The target is peptide deformylase from a Parcubacteria group bacterium, an enzyme that removes the formyl group from newly made proteins. The site combines an exposed beta strand with the helices and loops beside it.

Target sequence: MTSEIVQKEDKVLRKMAKEVPISDIESRKIQTIIRRMQKALDKEDDGVAIAAPQIGESLRIFVLSKKIFEIMDEEKASKKSKRENLEEFEKQKPEYKDMVFINPEILKTSKEKKMMEEGCLSVRWLYGKVERSQKTLIKAYNENGKLFTMGGTGLLSQAFQHETDHLNGVMFIDKAKNLKDIPPLEQK

Starting minibinder, 86 residues: MSEEEKMEEKRKRLRKFLKEAKEKFGLEEAFLTPNDEDDVLHAKYKSEDVEHYLRIAVDVKFTEEEKKLLKQLENLFFGGDEDDDQ

The predicted pose of the binder on its target:
Amino acid sequence: MTSEIVQKEDKVLRKMAKEVPISDIESRKIQTIIRRMQKALDKEDDGVAIAAPQIGESLRIFVLSKKIFEIMDEEKASKKSKRENLEEFEKQKPEYKDMVFINPEILKTSKEKKMMEEGCLSVRWLYGKVERSQKTLIKAYNENGKLFTMGGTGLLSQAFQHETDHLNGVMFIDKAKNLKDIPPLEQK
Amino acid sequence: MSEEEKMEEKRKRLRKFLKEAKEKFGLEEAFLTPNDEDDVLHAKYKSEDVEHYLRIAVDVKFTEEEKKLLKQLENLFFGGDEDDDQ
């Protein structure tokens, strides 16, 4: 199977993506696009998120891999053995799933910002630092056509901003500083 | 105070915090996932068929009345003034 992920030269990445009519969300067409996005994302070991334009679909959809939530929880896994087990408190830790954001809208961002390392599946193998708000509130429809909001910090806030930029034809390289080219052969 | 006693005291504080927040705001979920310094606070409530999620890193050193019940549970999921970040 070949990767569907288009690269930075593809004009689809520079379009303003179109909204999905709410009544179409549960259609076979939209559900198939979501599955294609998830499949393309799953093929990339380092992939934590993907926007529909990255598979050639100019629609306002992005998907966050469950990996992004696992990373947030285990960001300091090496220190876990040193700590008490907070899972004894109100333990309702969910089994994480990919999250689908349809017609997403960032409602608020914090004034606090940090320079954060970014890469992109459509801009291999460049990495750079981008200034991102540290708290972001987003509104979207899920894959079942239900409206939700999510407020997030850190990596999640970064992801909301990064993926929403894709839907507006903006890639991280437009904003990044200190771009570095780190091909996989140099990473071994 | 022993490290074991400090941890038990911390657990009691965090249980009280989560319980108070859940009751005050009518949350369907409220919990922390474990980390050394940057525990992640998860919260959820539903209003008018819209689910509202919170997932934020928090510094659990708290107090000052658990930082005014974590700034009134982050102004019930970021509805408040962003200038309150001071």
């Amino acid at each position: 199977m070949t990767s569907e992920i288009v690269q930075k030269e593809d004009k689809v990445l520079r379009k303003m993506a179109k909204e999905v009519p709410i009544s179409d969300i549960e259609s076979r067409k939209i559900q198939t696009i979501i599955r294609r996005m998830q499949k393309a994302l799953d093929k990339e070991d380092d992939g934590v998120a993907i926007a529909a334009p990255q598979i050639g679909e100019s629609l306002r959809i992005f998907v966050l891999s469950k990996k992004i939530f696992e990373i947030m929880d285990e960001e300091k896994a090496s220190k876990k053995s040193k700590r008490e087990n907070l899972e004894e408190f109100e333990k309702q830790k969910p089994e994480y799933k990919d999250m689908v954001f349809i017609n997403p809208e960032i409602l608020k961002t914090s004034k606090e910002k940090k320079m954060m390392e970014e890469g992109c599946l459509s801009v291999r193998w460049l990495y750079g630092k981008v200034e991102r708000s540290q708290k972001t509130l987003i509104k979207a429809y899920n894959e079942n056509g239900k409206l939700f909001t999510m407020g997030g910090t850190g990596l999640l806030s970064q992801a909301f901003q990064h993926e929403t930029d894709h839907l507006n034809g903006v890639m991280f390289i437009d904003k990044a500083k200190n771009l570095k080219d780190i091909p996989p052969l140099e990473q071994k | 105070m022993s490290e074991e006693e400090k941890m038990e005291e911390k657990r009691k504080r965090l249980r009280k915090f989560l319980k108070e927040a859940k009751e005050k705001f009518g949350l369907e979920e409220a919990f922390l996932t474990p980390n050394d310094e940057d525990d992640v606070l998860h919260a959820k409530y539903k209003s008018e068929d819209v689910e509202h999620y919170l997932r934020i890193a928090v510094d659990v050193k708290f107090t000052e009345e658990e930082k005014k019940l974590l700034k009134q549970l982050e102004n019930l999921f970021f509805g408040g003034d962003e200038d309150d970040d001071q």

All structures and binding effects here are computed, not measured. The binder's third strand pairs with the target's backbone along Thr149, Gly151 and Thr153, while its other strands, first helix and loops reach the surrounding surface. Each mutant is made from, and ranked against, the parent, meaning the best design so far.

V50R/R55E changes two residues of the pairing strand. Val50 rests on target Leu147 and Phe148, while Arg55 lies against target Phe69, Met72 and Leu156 and forms a salt bridge with Asp73. This mutant should bind far less avidly than the parent. No reliable pose emerges, but both new charges would face hydrophobic surfaces, and Glu55 might repel target Asp73.

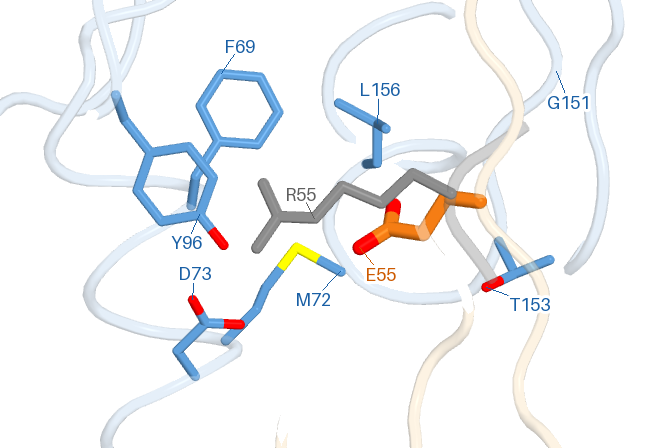
R55E, with the old side chain gray, the new one orange, and target residues including Phe69, Met72, Asp73 and Leu156 blue. The close-ups each come from a single predicted structure, whose polar contacts are dashed; some don't hold up in repeat predictions, and the text doesn't count them.

In F31V/L54K, first-strand Phe31 starts against target Glu90 and Pro94, and third-strand Leu54 grazes target Gly151. The prediction is a large loss in affinity, with no trustworthy placement of the binder. Valine may be too short to reach the target, or lysine may unsettle the strand.

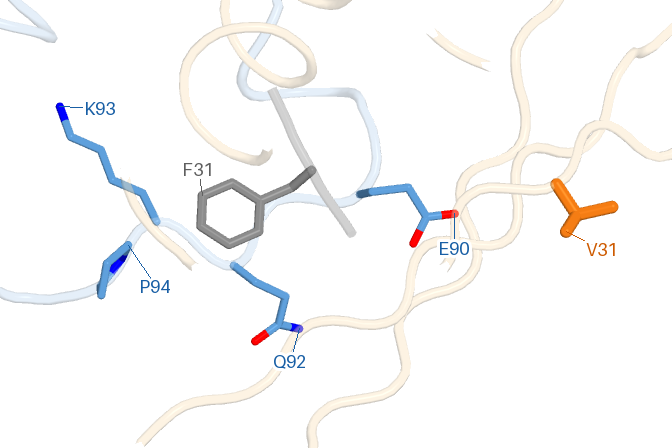
F31V overlaid on the parent's pose, near target Glu90 and Pro94.

R11M/D36E replaces Arg11, which leans from the first helix onto target Phe89, and loop residue Asp36, which skims target Lys76, Lys79 and Arg83. The pair is expected to bind much less tightly than the parent. Its position is uncertain, and these modest original contacts do not explain so large a drop.

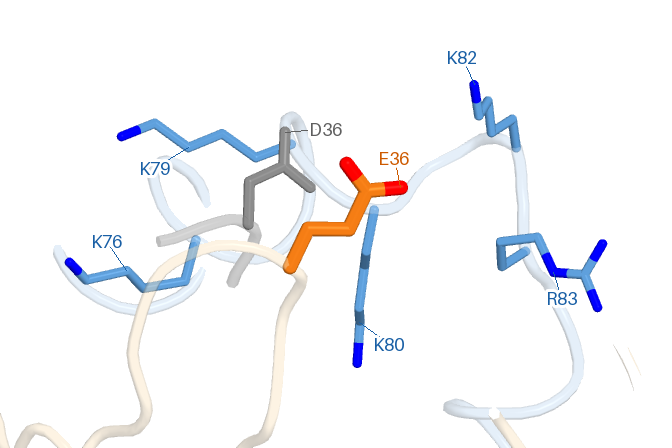
D36E beside target Lys76, Lys79 and Arg83.

H52Q/I56M returns to the pairing strand, where His52 hydrogen-bonds to target Thr149 and Ile56 covers target Gly152 and Thr153. Together the substitutions make predicted binding far worse, leaving no dependable complex. Glutamine can form hydrogen bonds too, but perhaps not with histidine's geometry; the pair cannot establish which change is responsible.

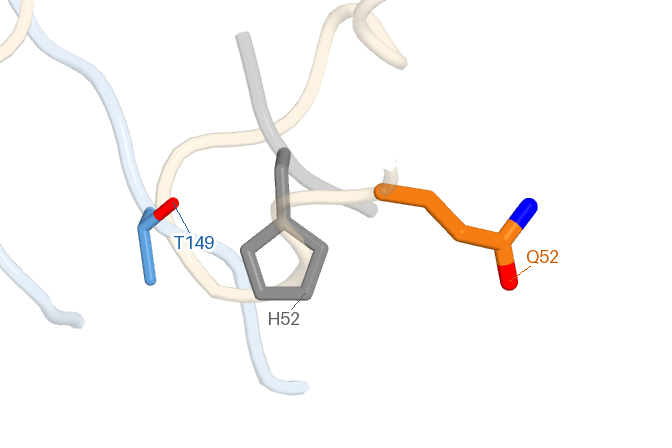
H52Q placed on the parent's pose, with target Thr149.

H42L/E51W alters second-strand His42, which touches target Tyr96, and Glu51, whose backbone pairs with target Thr149. The resulting binder should hold the target much less avidly. Its contacts cannot be assigned. Backbone pairing requires no particular side chain, so the cost may come from tryptophan's bulk or the missing histidine ring.

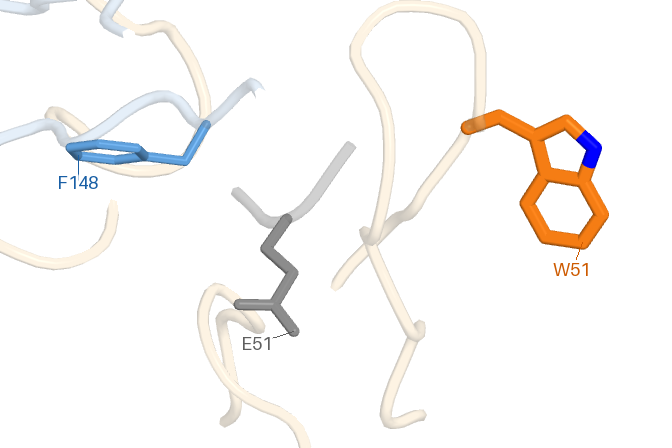
E51W superimposed on the parent's pose, near target Phe148.

A57D/E82D involves Ala57, whose backbone bonds to target Thr153 from the pairing strand, and Glu82, a loop residue brushing target Lys108. Computed affinity falls, and the pose is unresolved. Aspartate is generally a poor strand former, which could weaken this end of the pairing.

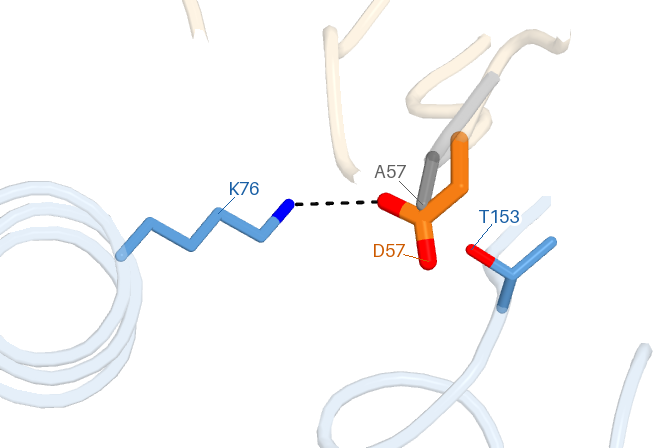
A57D with target Lys76 and Thr153.

R11Q/H52R revisits Arg11, against target Phe89, and His52, bonded to target Thr149. This combination is predicted to bind far less tightly than the parent, without a settled pose. Arginine may be too long to reproduce histidine's bond, although removing Arg11 has also accompanied a large loss before.

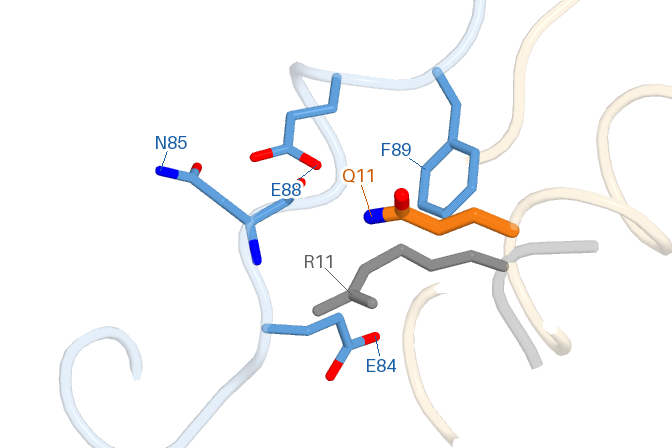
R11Q mapped onto the parent's pose, near target Glu84 and Phe89.

In D38E/I56T, second-strand Asp38 has no lasting target contact, whereas Ile56 sits on target Gly152 and Thr153. The substitutions make modelled binding worse. There is no reliable structure to inspect, but threonine keeps isoleucine's branching while offering less hydrophobic surface, which may thin the packing.

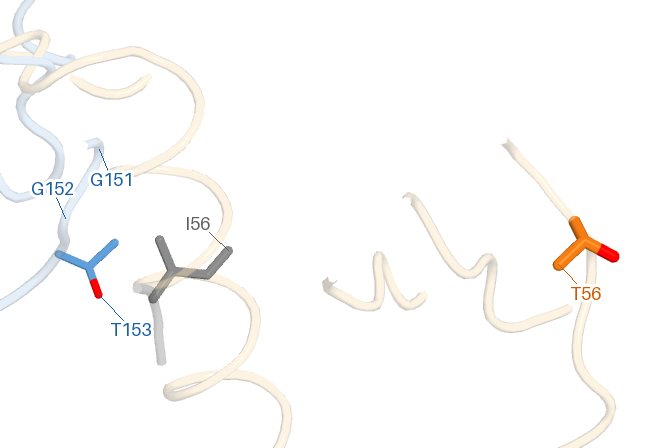
I56T on the parent's pose, beside target Gly151, Gly152 and Thr153.

T33N/H52L exchanges two hydrogen-bonding residues: first-strand Thr33, partnered with target Asp73, and His52, partnered with target Thr149. The mutant should bind far less avidly. It cannot be placed with confidence, but leucine's side chain cannot hydrogen-bond at all. Three different replacements of His52 now accompany large losses, suggesting that it matters, though none is tested alone.

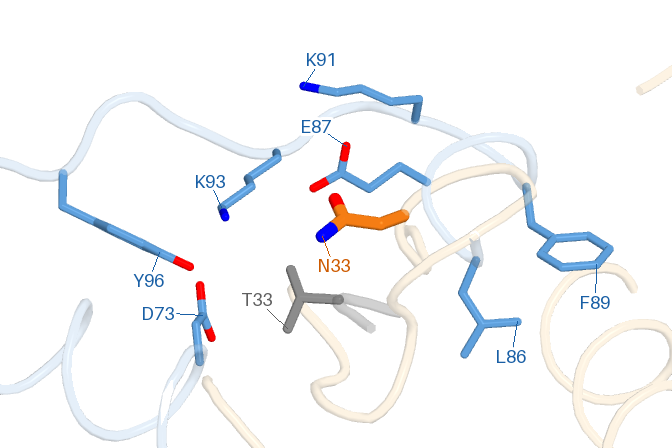
T33N overlaid on the parent's pose, near target Asp73 and Tyr96.

L54I/R55P changes neighbours in the pairing strand. Leu54 hardly meets target Gly151, while Arg55 adds backbone bonds with target Gly151 and Thr153 to its side-chain contacts. The calculation gives a steep loss in affinity and no clear binding mode. Proline lacks an amide hydrogen and distorts strands, so broken pairing is a likely cause.

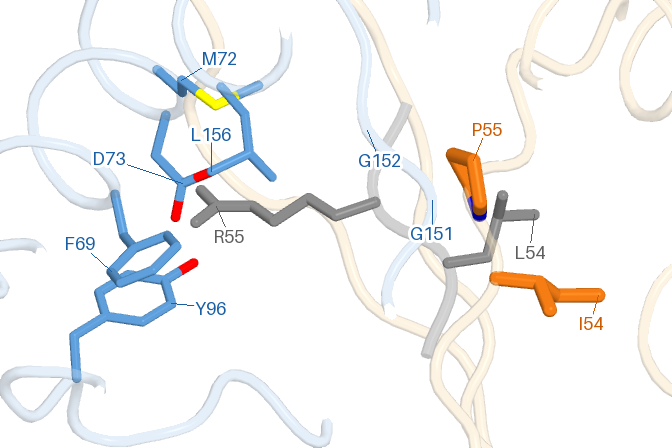
L54I/R55P placed on the parent's pose, with target Phe69, Met72, Gly151 and Leu156.

D36E/L54H alters two marginal contacts, those of Asp36 with target Lys76, Lys79 and Arg83, and of Leu54 with target Gly151. Binding is expected to be much weaker than the parent's. The pose is uncertain and the old contacts offer little explanation. Leu54 might support the binder's own fold, but D36E has also appeared in an earlier large loss.

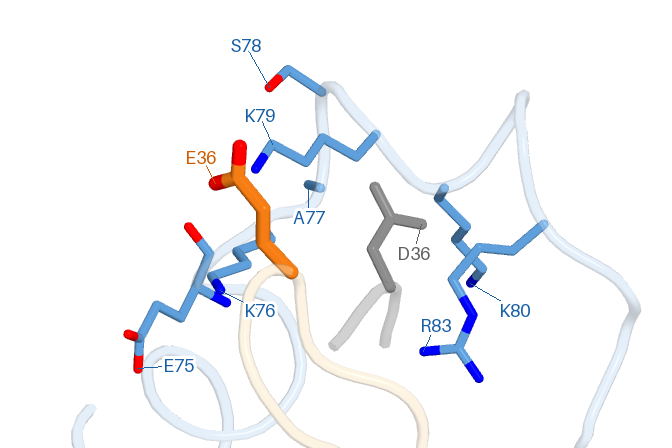
D36E superimposed on the parent's pose, near target Lys76, Lys79 and Arg83.

F31L/R55V shrinks Phe31, which lies on target Glu90 and Pro94, and Arg55, which crosses target Phe69, Met72 and Leu156 and pairs with Asp73. These substitutions improve predicted binding, and both pass into the new parent. Leu31 keeps the contact with target Pro94. Val55 gives up the salt bridge and target Phe69 but retains Met72, Leu156 and the backbone pairing. Elsewhere, binder His42 gains hydrogen bonds to target Asp73 and Tyr96, while binder Gly80 loses its bond to target Lys108. Unlike glutamate or proline, valine suits both a strand and a hydrophobic patch, and it may free target Asp73 for the histidine. Leu31 could share the credit.

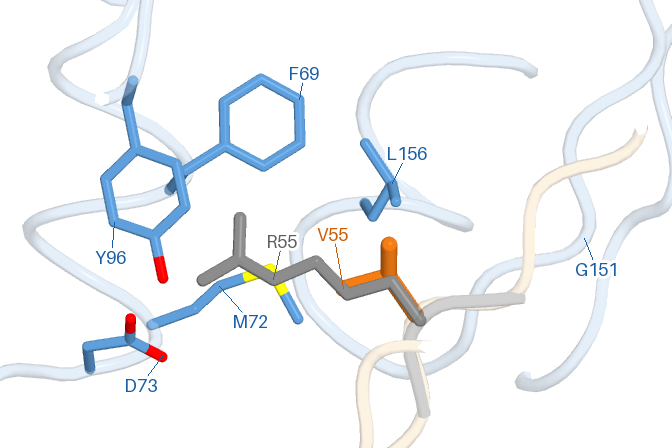
R55V among target Phe69, Met72, Asp73, Tyr96 and Leu156.

R15P/D83V replaces helical Arg15, now only grazing target Glu88 and Phe89, and loop residue Asp83, whose backbone bonds to target Lys111. This binder should be far less avid than its parent. Neither new residue holds a target contact, and the binder shifts. Val55 reaches target Met150, but Asn35 loses its bond to target Met72, His42 its bond to target Asp73, and Ile56 its packing on target Gly152. Proline may disrupt the helix and so disturb distant contacts.

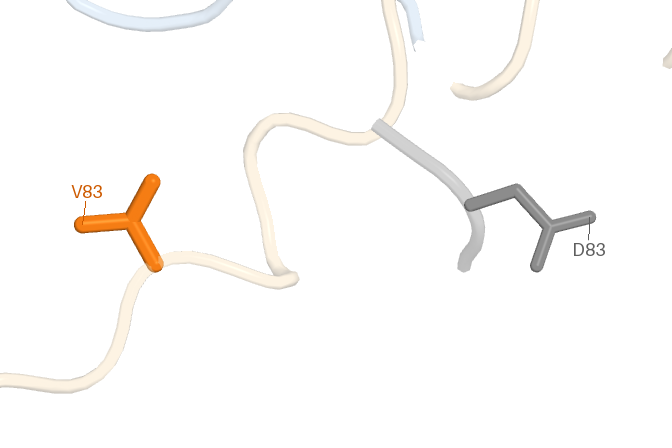
D83V with the parent overlaid on the new pose and no target residue near enough to draw.

L14S/Y53W changes Leu14, on the helix against target Phe89, and Tyr53, which pairs with the target strand and covers its Phe148 and Met150. A large loss in affinity is predicted, with no credible pose. Tryptophan may crowd the middle of the interface, while serine removes hydrophobic bulk from the helix.

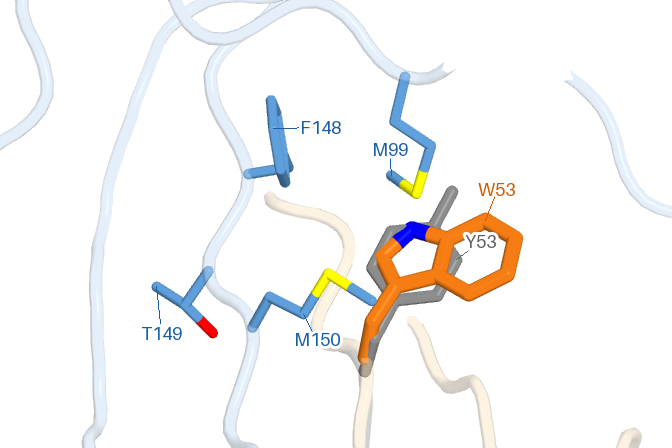
Y53W beside target Met99, Phe148 and Met150.

T33H/H42V alters a polar cluster in which binder Thr33 and His42 both bond to target Asp73, and His42 also bonds to target Tyr96. The mutant is expected to bind far less tightly. Its geometry is unresolved, but valine cannot supply those side-chain bonds, and histidine may not fit in threonine's space.

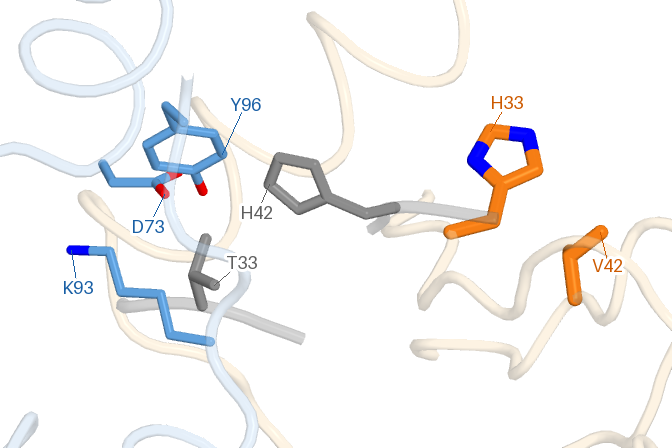
T33H/H42V mapped onto the parent's pose, with target Asp73, Lys93 and Tyr96.

D39G/I56M changes second-strand Asp39, which has no persistent target contact in this parent, and Ile56, against target Gly152 and Thr153. The pair makes modelled binding better, and this mutant becomes the parent. Gly39 brushes target Lys76 and Met56 rests on target Thr153. As the pose shifts, Val55 reaches target Phe69, Pro34 meets target Asp73, and Thr33 bonds to target Tyr96. In exchange, Thr33 stops packing on target Asp73, and the bonds from Asn35 to target Met72 and from His42 to target Asp73 disappear. Glycine's flexibility may permit this resettling. I56M also appeared in the large loss with H52Q, so methionine is tolerated at least in this setting, but need not be the source of the gain.

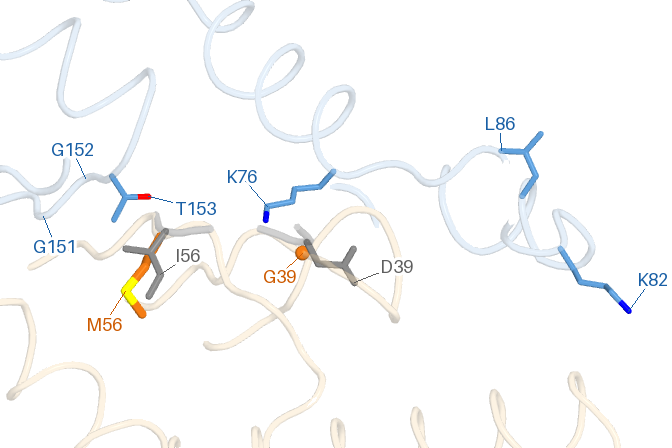
D39G/I56M with target Lys76, Gly152 and Thr153.

D38I/G39I puts isoleucine in place of Asp38 and Gly39, both lightly touching target Lys76. The mutant should bind much less avidly than the parent. Neither isoleucine finds a steady partner. Binder Thr33 and His42 regain earlier contacts with target Asp73, but Thr33 loses target Tyr96, Pro34 leaves target Asp73, and Val58 loses a backbone bond to target Lys76. The added bulk seems to undo part of the preceding rearrangement.

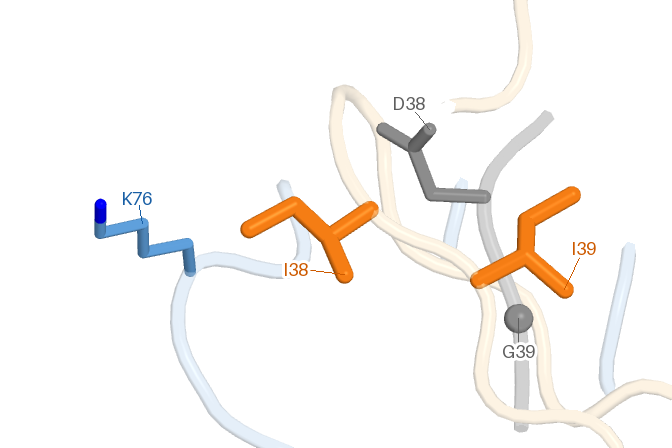
D38I/G39I near target Lys76.

E4Q/F78A changes helical Glu4, at the fringe of target Glu84, and loop residue Phe78, which spreads over target Lys135, Thr136, Leu137, Gly151 and Gly152. Predicted affinity is about unchanged, and the parent is kept. Gln4 has no stable contact, Ala78 makes a backbone bond to target Lys108, His42 bonds to target Tyr96, and Leu54 settles on target Gly151. These gains may offset the lost ring, or the ring may contribute less than its contacts suggest.

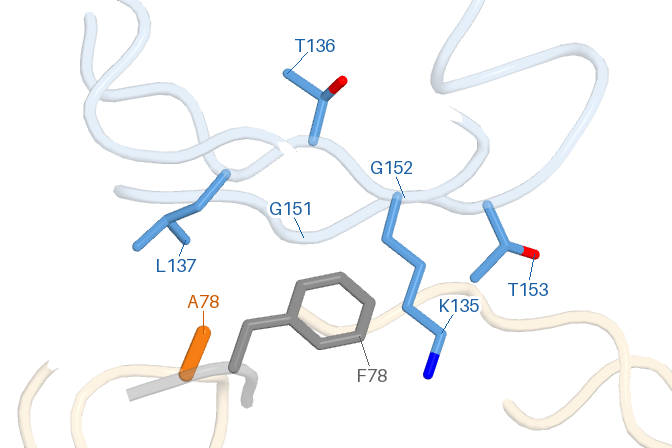
F78A with target Lys135, Leu137 and Gly151.

The best design of the series carries F31L/D39G/R55V/I56M. It is predicted to bind far better than the start, with a confidently modelled interface.

Final sequence: MSEEEKMEEKRKRLRKFLKEAKEKFGLEEALLTPNDEDGVLHAKYKSEDVEHYLVMAVDVKFTEEEKKLLKQLENLFFGGDEDDDQ

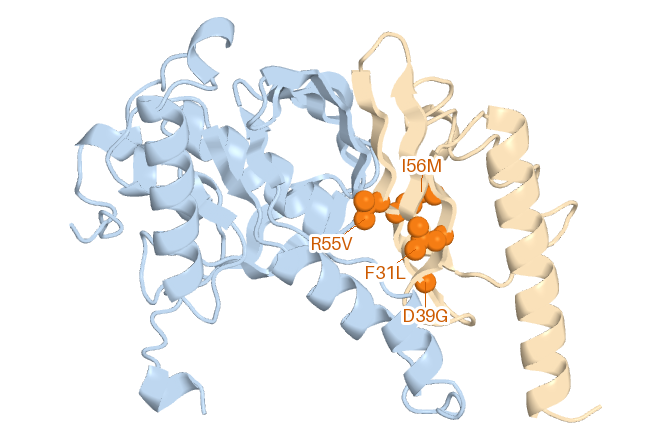
The whole final complex, with the target pale blue, the binder pale orange and side chains differing from the start as orange spheres.

The predictions favor a binder whose residues 50 to 57 form an unbroken strand paired with target Thr149, Gly151 and Thr153. Along it, Val50 and Tyr53 cover target Leu147, Phe148 and Met150, and His52 hydrogen-bonds to target Thr149. A compact hydrophobic residue at binder position 55 suits target Phe69, Met72, Met150 and Leu156, while methionine or isoleucine serves at 56. Beside this strand, the favored binder has leucine at 31 against target Pro94, polar Thr33 and His42 near target Asp73 and Tyr96, and glycine at 39. The ring at binder position 78 appears dispensable.

The predictions disfavor proline in the pairing strand or first helix, new charges facing the hydrophobic patches, tryptophan at 51 or 53, and bulky branched residues at 38 and 39. They also advise caution in replacing binder Arg11, Thr33, His42, His52 or Leu54, even where the target contact looks slight. Because every substitution comes with a partner, each of these preferences remains an inference from pairs.